Mutating a nanobody against antibiotic biosynthesis monooxygenase

The target is antibiotic biosynthesis monooxygenase from Desulfovibrionaceae, possibly a single domain of it: MNHYKIRYIWGPQGRLSATAQEIVEAATLDEALACKSSWPVERSFHGDCAWAKNPGTSLYYVEAWEAVAC

The starting nanobody, numbered sequentially like the target, is: QVQLVESGGGLVQAGGSLRLSCAASESISSFEAMGWFRQAPGPEREFVATIDIDTGTTYYRNSVKGRFTISRDNAKNTVYLQMNNMKPEDTAVYYCAAARPNKDDPYPVFNYWGQGTQVTVSS

Here is the predicted structure of the unmutated complex.
């Protein structure tokens, strides 16, 4: 089991806001994010970050859960 | 030791209105942003509306645009959420939250939270 920092992020492109990070214990980044939403997951190039992004947020607003490996 | 206290929640019929208030224990000018979040059973907490305290710039979740209005009264250290044309899907516990300026993060980070006020919209 690993520890991940999870937070909710939202807002217009270029002006995002976030909640404080919460520590979640999970086997993978995907599992950590699944506790928060069923949104599609996108991973970073190195696989140490992932986002569950609301598919309805395209032009005006980002809404996502972010997970980062501790 | 910041305290945020929500009030104004309750039961309302679909199409009705409620006004929520969030009183801060200190000057709201010390915050970068304040806002409202909600949590229904099942889904995790979601953003509803925020206001940048210095500029008055407002941001809304798409599903509430045109129905909800956030405002502030600096003299009363209070932020309001006027909720009009309410729908059953608006049923949730509503939380007031605030962010201070933070050098260590590229975003405003909402670290201060109230205890929540229940809003129930019956059909």
């Amino acid at each position: 089991m690993n520890h991940y920092k999870i937070r909710y992020i939202w807002g217009p492109q270029g002006r995002l806001s976030a909640t404080a990070q919460e520590i979640v214990e999970a086997a993978t980044l995907d599992e950590a994010l699944a506790c928060k939403s069923s949104w599609p997951v996108e991973r970073s190039f190195h696989g140490d970050c992932a986002w569950a992004k609301n598919p309805g947020t395209s032009l005006y607003y980002v809404e996502a859960w972010e997970a980062v490996a501790c | 030791q910041v305290q945020l206290v929500e009030s104004g929640g309750g039961l309302v019929q679909a199409g009705g209105s409620l006004r929520l208030s969030c009183a801060a224990s200190e000057s709201i000018s010390s915050f970068e942003a304040m806002g409202w979040f909600r949590q229904a059973p099942g889904p995790e907490r979601e953003f509803v509306a925020t206001i940048d305290i210095d500029t008055g710039t407002t941001y809304y979740r798409n599903s509430v645009k045109g129905r909800f209005t956030i405002s502030r009264d600096n003299a009363k250290n209070t932020v309001y959420l006027q909720m009009n044309n309410m729908k059953p899907e608006d049923t949730a516990v509503y939380y007031c939250a605030a962010a201070r300026p933070n050098k260590d993060d590229p975003y405003p980070v909402f670290n201060y939270w109230g205890q929540g006020t229940q809003v129930t919209v019956s059909s």

All structures and binding effects here are computed predictions, with no experimental measurements behind them.

What does Asp52→Asn do in the nanobody's CDR2 loop?

Result: It is expected to hurt. Asp52 forms a salt bridge with target Arg15, which uncharged asparagine cannot reproduce. The variant has no reliably modelled binding position, so that explanation is tentative. The starting design remains the parent sequence.

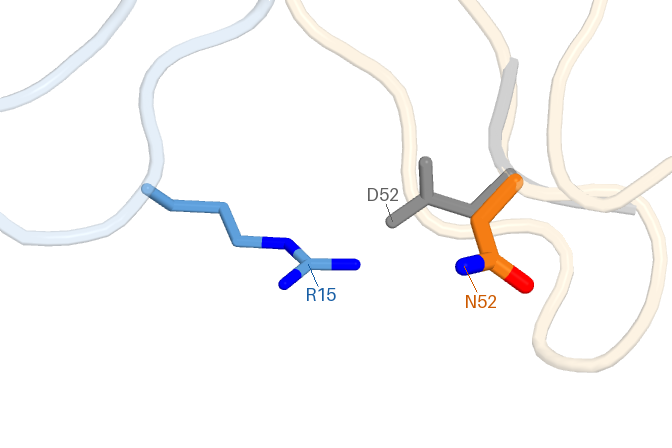
Asp52→Asn beside target Arg15, with the old side chain gray, the new one orange and target residues blue. These views use one predicted model apiece and draw its polar contacts as dashes; only those that persist from model to model count as bonds in the text.

How do Tyr107→Lys and Val109→Pro fare together in CDR3?

Result: The pair underperforms in silico and is dropped. Tyr107 lies against target Arg7, Leu16, Ser17 and Ala18, and Val109 against target Ala20. Lysine could repel the arginine and proline could constrain the loop, but the variant's placement is uncertain and neither mutation can be blamed individually.

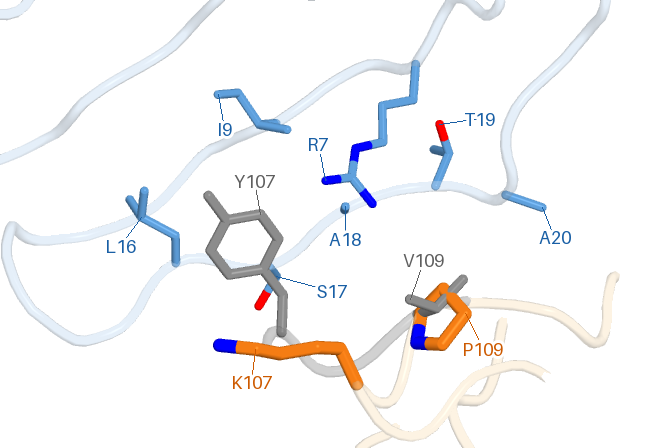
Tyr107→Lys and Val109→Pro, overlaid on the earlier design's pose, with target Arg7, Ile9 and Leu16 through Ala20.

What about Tyr59→Val in CDR2 with Phe110→His in CDR3?

Result: The combination is predicted to be neutral and is not kept. Tyr59 rests on target Pro12 and Arg15, while Phe110 meets target Trp10 and Ser17 and makes a backbone hydrogen bond with target Ala18. The variant cannot be placed with confidence, so these contacts may or may not survive.

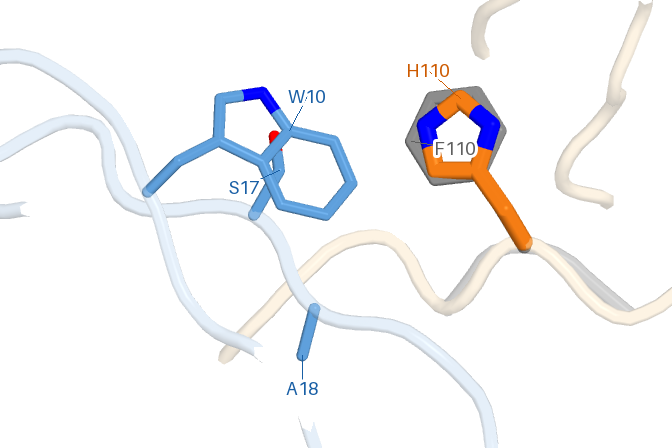
Phe110→His with target Trp10, Ser17 and Ala18.

What is the effect of Asn111→Asp in CDR3?

Result: It makes no clear difference in silico and is set aside. Asn111 only grazes target Ala20, so it may have little to lose, although the variant's binding geometry is unresolved.

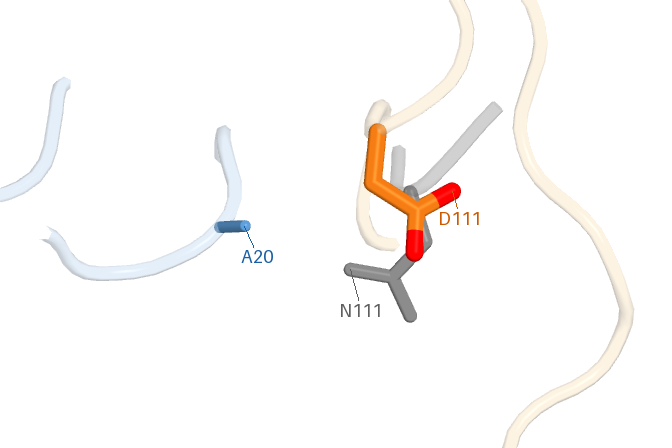
Asn111→Asp near target Ala20.

How does Tyr59→Leu in CDR2 perform alongside Arg100→Lys in CDR3?

Result: The pair is expected to help greatly and gives the new parent sequence. Leu59 keeps tyrosine's contact with target Pro12 but leaves target Arg15. Neither residue at position 100 touches the target consistently. Elsewhere, nanobody Arg61 gains a hydrogen bond to target Tyr8, and nanobody Asp105 loses its salt bridge to target Arg7. Leucine may suit the nonpolar proline ring, but the contacts do not explain so large a gain, and credit belongs to the pair.

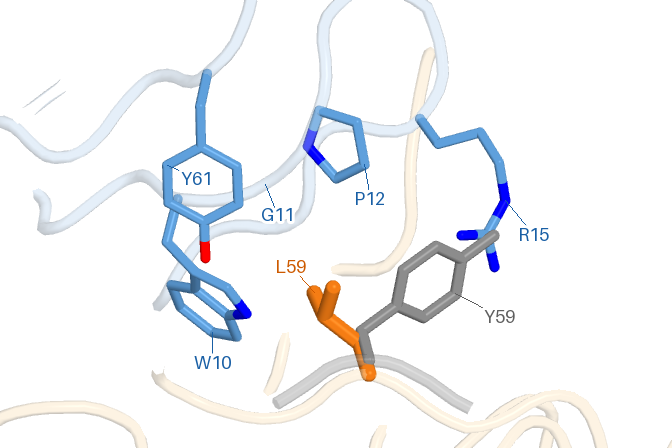
Tyr59→Leu with target Trp10, Gly11, Pro12, Arg15 and Tyr61.

What happens with Asp52→Val in CDR2?

Result: The mutation is predicted to be neutral, and Asp52 stays. Valine gives up the salt bridge to target Arg15 and finds no lasting contact in return. The bridge thus seems dispensable in this parent sequence, and lost charge alone may not explain the earlier asparagine result.

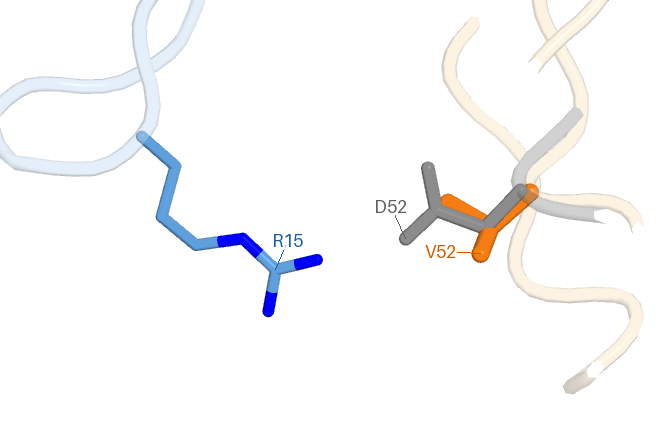
Asp52→Val beside target Arg15.

How does Phe110→His fare by itself?

Result: It is predicted to be strongly deleterious and is discarded. No dependable model of the complex emerges, but smaller, more polar histidine is plausibly a poor substitute for phenylalanine against target Trp10. The earlier neutral trial included another mutation and had a lower-performing parent sequence, either of which could have masked the cost.

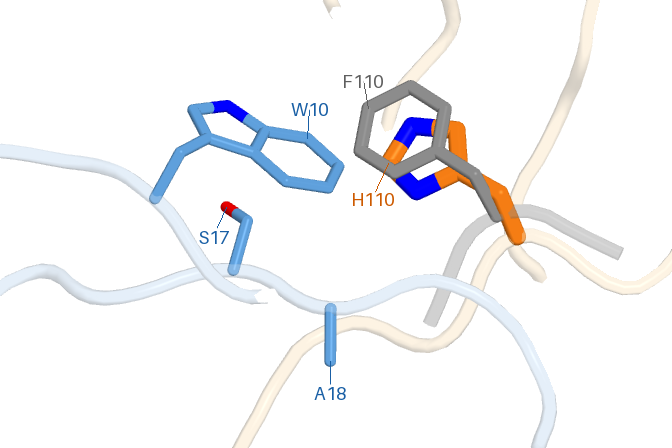
Phe110→His with target Trp10, Ser17 and Ala18.

What follows from Pro108→Val in CDR3?

Result: It outperforms the parent sequence in silico and is carried forward. Valine keeps proline's backbone hydrogen bond with target Ala18, adds another with target Leu16, and sits against target Arg15 and Ser17. Unlike proline, it has a backbone NH to donate, which probably improves pairing with this target loop.

Nearby, nanobody Glu32 gains a salt bridge to target Arg15, and Asp105 recovers its bridge to target Arg7. Nanobody Tyr107 reaches target Ile9 but loses a hydrogen bond to target Arg7, while Val109 loosens from target Ala20.

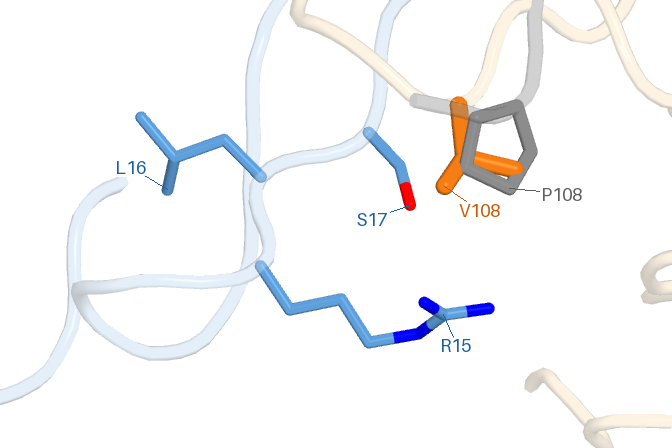
Pro108→Val with target Arg15, Leu16 and Ser17.

What does Val109→Trp do in CDR3?

Result: It is expected to hurt badly, so valine stays. Val109 only skims target Arg7, Ala18, Thr19 and Ala20. A bulky indole might crowd the neighboring backbone pairing, though the variant's pose is too uncertain to show this.

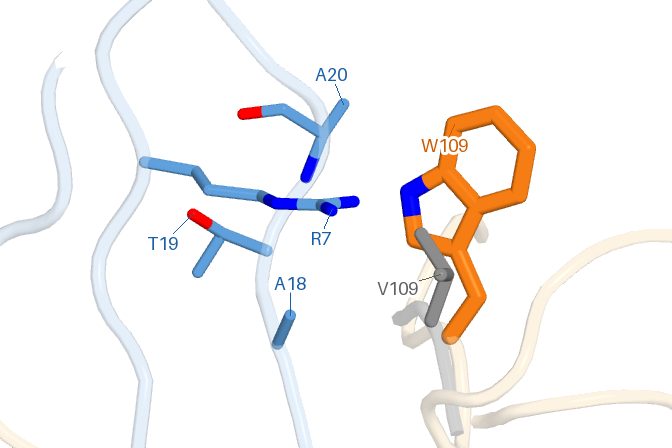
Val109→Trp with target Arg7, Ala18, Thr19 and Ala20.

How does Phe110→Tyr compare in CDR3?

Result: The change is predicted to be neutral and is not adopted. Tyrosine preserves the contacts with target Trp10 and Ser17 and the backbone bond with target Ala18. The six-membered aromatic ring appears to be what counts, with the hydroxyl adding little.

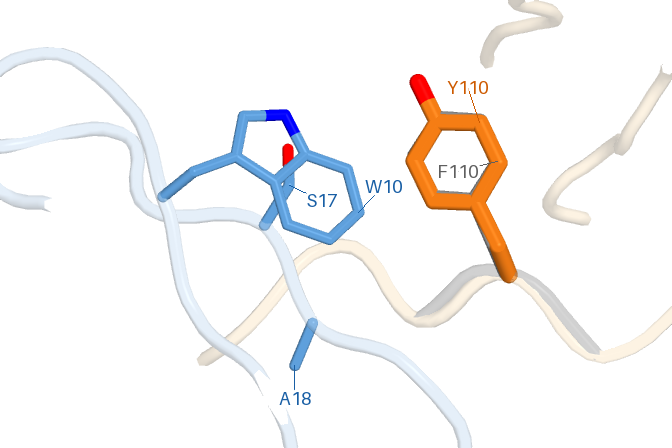
Phe110→Tyr with target Trp10, Ser17 and Ala18.

What comes of Leu59→Ile in CDR2?

Result: It performs about level in silico, and leucine is retained. Both isomers lean on target Pro12 and Tyr61, suggesting that this patch accepts either nonpolar shape. A new contact between nanobody Thr50 and target Trp10 brings no evident advantage.

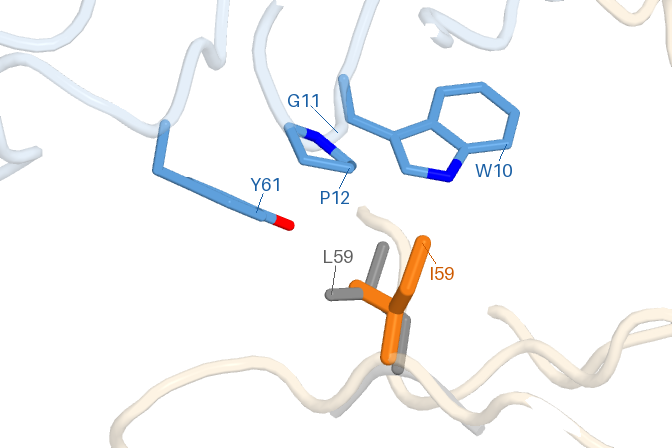
Leu59→Ile with target Trp10, Gly11, Pro12 and Tyr61.

What about Glu32→Met in CDR1?

Result: It is expected neither to help nor to hurt, and Glu32 stays. The salt bridge to target Arg15 gives way to a glancing touch. Nanobody Asp52 also pairs with that arginine in the parent sequence, perhaps making the glutamate redundant.

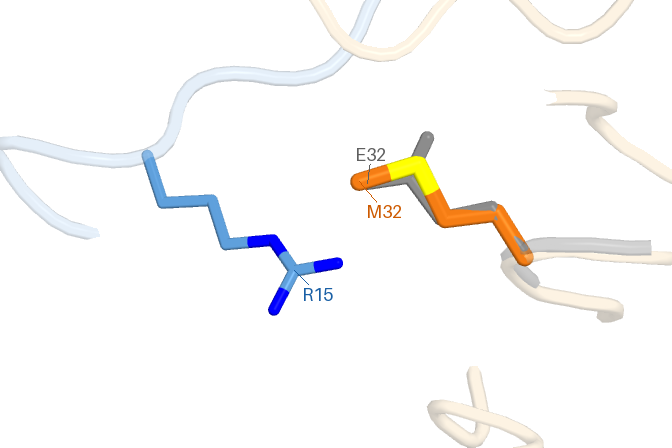
Glu32→Met beside target Arg15.

What is the effect of Tyr107→Asp in CDR3?

Result: It underperforms by a wide margin in silico and is dropped. Tyrosine spans target Arg7, Ile9, Leu16, Ser17 and Ala18 and hydrogen-bonds to target Glu66. Aspartate makes a salt bridge with Arg7 but otherwise holds only Leu16. Nanobody Asp105 loses its own bridge to target Arg7, and Leu59 leaves target Pro12. A charge pair apparently cannot replace the ring's broad coverage.

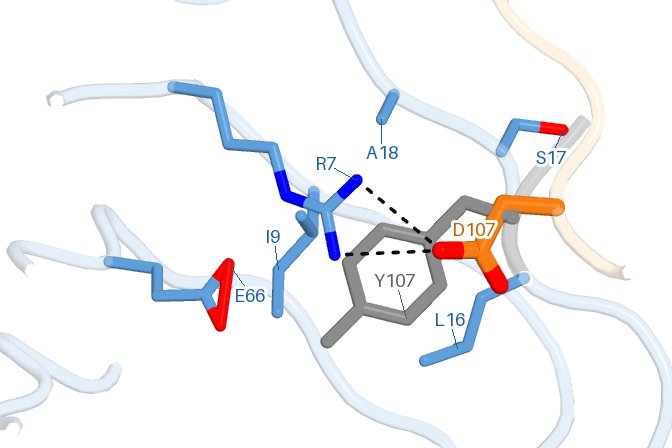
Tyr107→Asp with target Arg7, Ile9, Leu16, Ser17, Ala18 and Glu66.

How does Asp52→Tyr perform in CDR2?

Result: It is predicted to be beneficial and joins the parent sequence. In place of a salt bridge, tyrosine lies against target Arg15 and hydrogen-bonds to its backbone. Nanobody Asp54 picks up a bridge to that arginine and Thr50 gains a hydrogen bond to target Trp10, though Tyr107 slips off target Ser17. The gain may come from gripping the arginine's body while a neighbor supplies the charge.

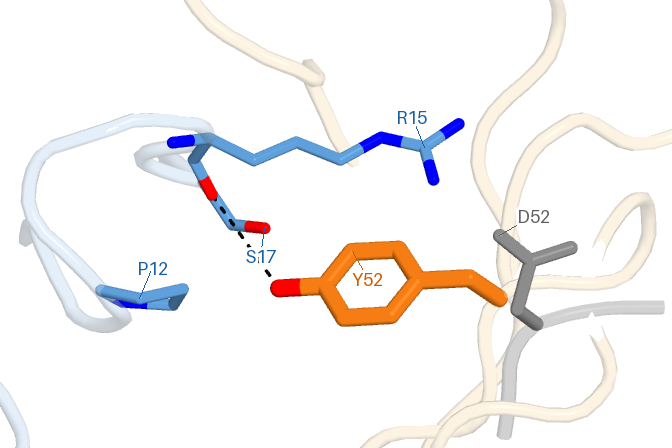
Asp52→Tyr with target Pro12, Arg15 and Ser17.

What happens with Tyr52→Glu at the same position?

Result: It is expected to hurt, so tyrosine stays. Glutamate restores a direct salt bridge to target Arg15, and nanobody Tyr107 regains target Ser17. However, the ring contact and the bond to the arginine's backbone vanish, along with the new interactions of nanobody Thr50 and Asp54. That network seems worth more than an acid here.

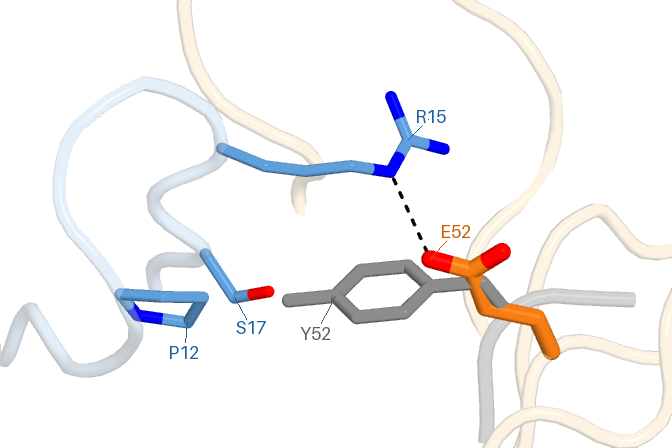
Tyr52→Glu with target Pro12, Arg15 and Ser17.

How does Tyr107→Trp fare in CDR3?

Result: The mutation is predicted to be highly deleterious and is not kept. Tryptophan still covers target Arg7, Ile9, Leu16 and Ala18, but loses the contact and hydrogen bond with target Glu66. The bridge from nanobody Asp105 to target Arg7 also breaks. Aromatic bulk looks insufficient without tyrosine's shape and hydroxyl.

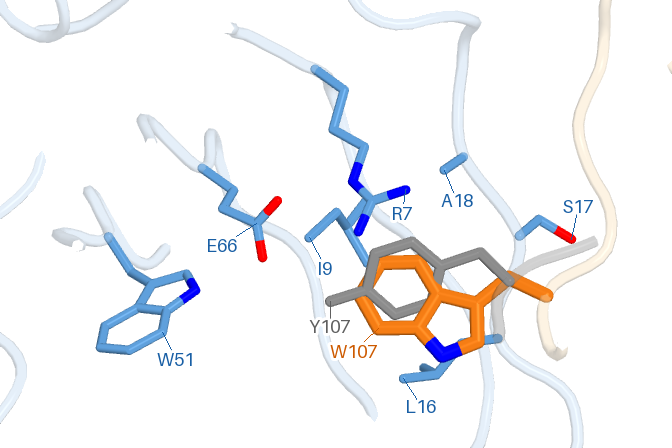
Tyr107→Trp with target Arg7, Ile9, Leu16, Ser17, Ala18, Trp51 and Glu66.

What does Asp105→Asn do in CDR3?

Result: It underperforms in silico, leaving the parent sequence unchanged. Asparagine loses the salt bridge to target Arg7 and makes no stable contact instead. Since the side chains are similar in size, the negative charge probably matters.

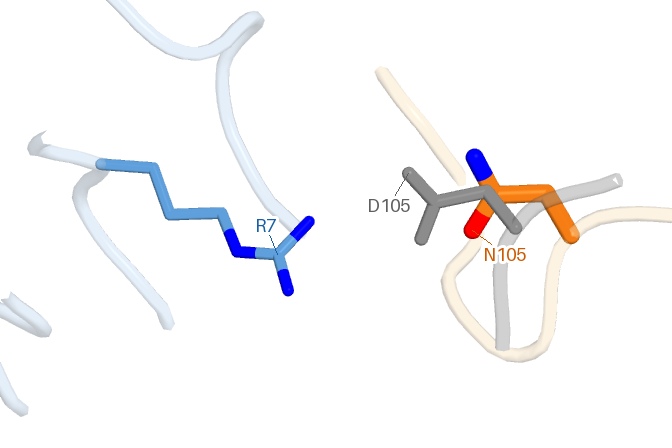
Asp105→Asn beside target Arg7.

The best design overall carries Asp52→Tyr, Tyr59→Leu, Arg100→Lys and Pro108→Val. It far outperforms the starting nanobody in silico and has a confidently predicted interface.

Its sequence is: QVQLVESGGGLVQAGGSLRLSCAASESISSFEAMGWFRQAPGPEREFVATIYIDTGTTLYRNSVKGRFTISRDNAKNTVYLQMNNMKPEDTAVYYCAAAKPNKDDPYVVFNYWGQGTQVTVSS

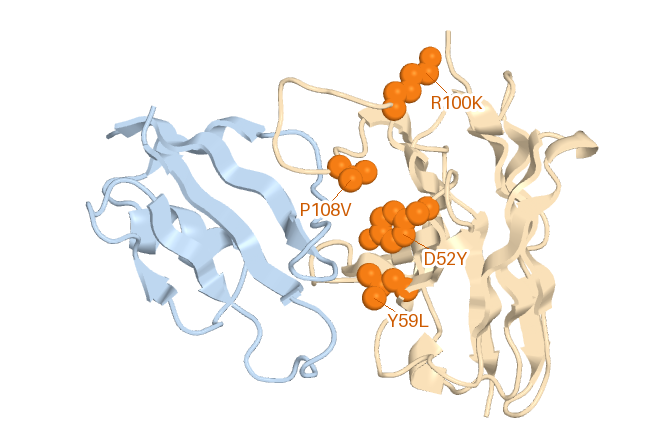
The final complex, with the target pale blue, the nanobody pale orange and side chains that differ from the start as orange spheres.

What does this target want from a binder?

The predictions favor a CDR3 that pairs its backbone with target Leu16 and Ala18. On the nanobody, that means valine over proline at 108, flanked by tyrosine at 107 to cover target Arg7, Ile9 and Leu16 and reach Glu66, and phenylalanine or tyrosine at 110 against target Trp10. Aspartate is preferred at nanobody position 105, opposite target Arg7.

In CDR2, they favor tyrosine at 52 against target Arg15, with nanobody Asp54 supplying charge. Leucine and isoleucine serve about equally at 59, beside target Tyr61. The nanobody framework also contributes modelled contacts, untested by mutation: Phe37 and Phe47 meet target Tyr8 and Trp10, Glu44 pairs with target Lys36, and Arg61 with target Glu63.

The predictions argue against aspartate or tryptophan at nanobody position 107, tryptophan at 109, histidine at 110, and asparagine at 52 or 105. Above all, they discourage trading a well-fitted tyrosine for a salt bridge, which underperforms at both 52 and 107.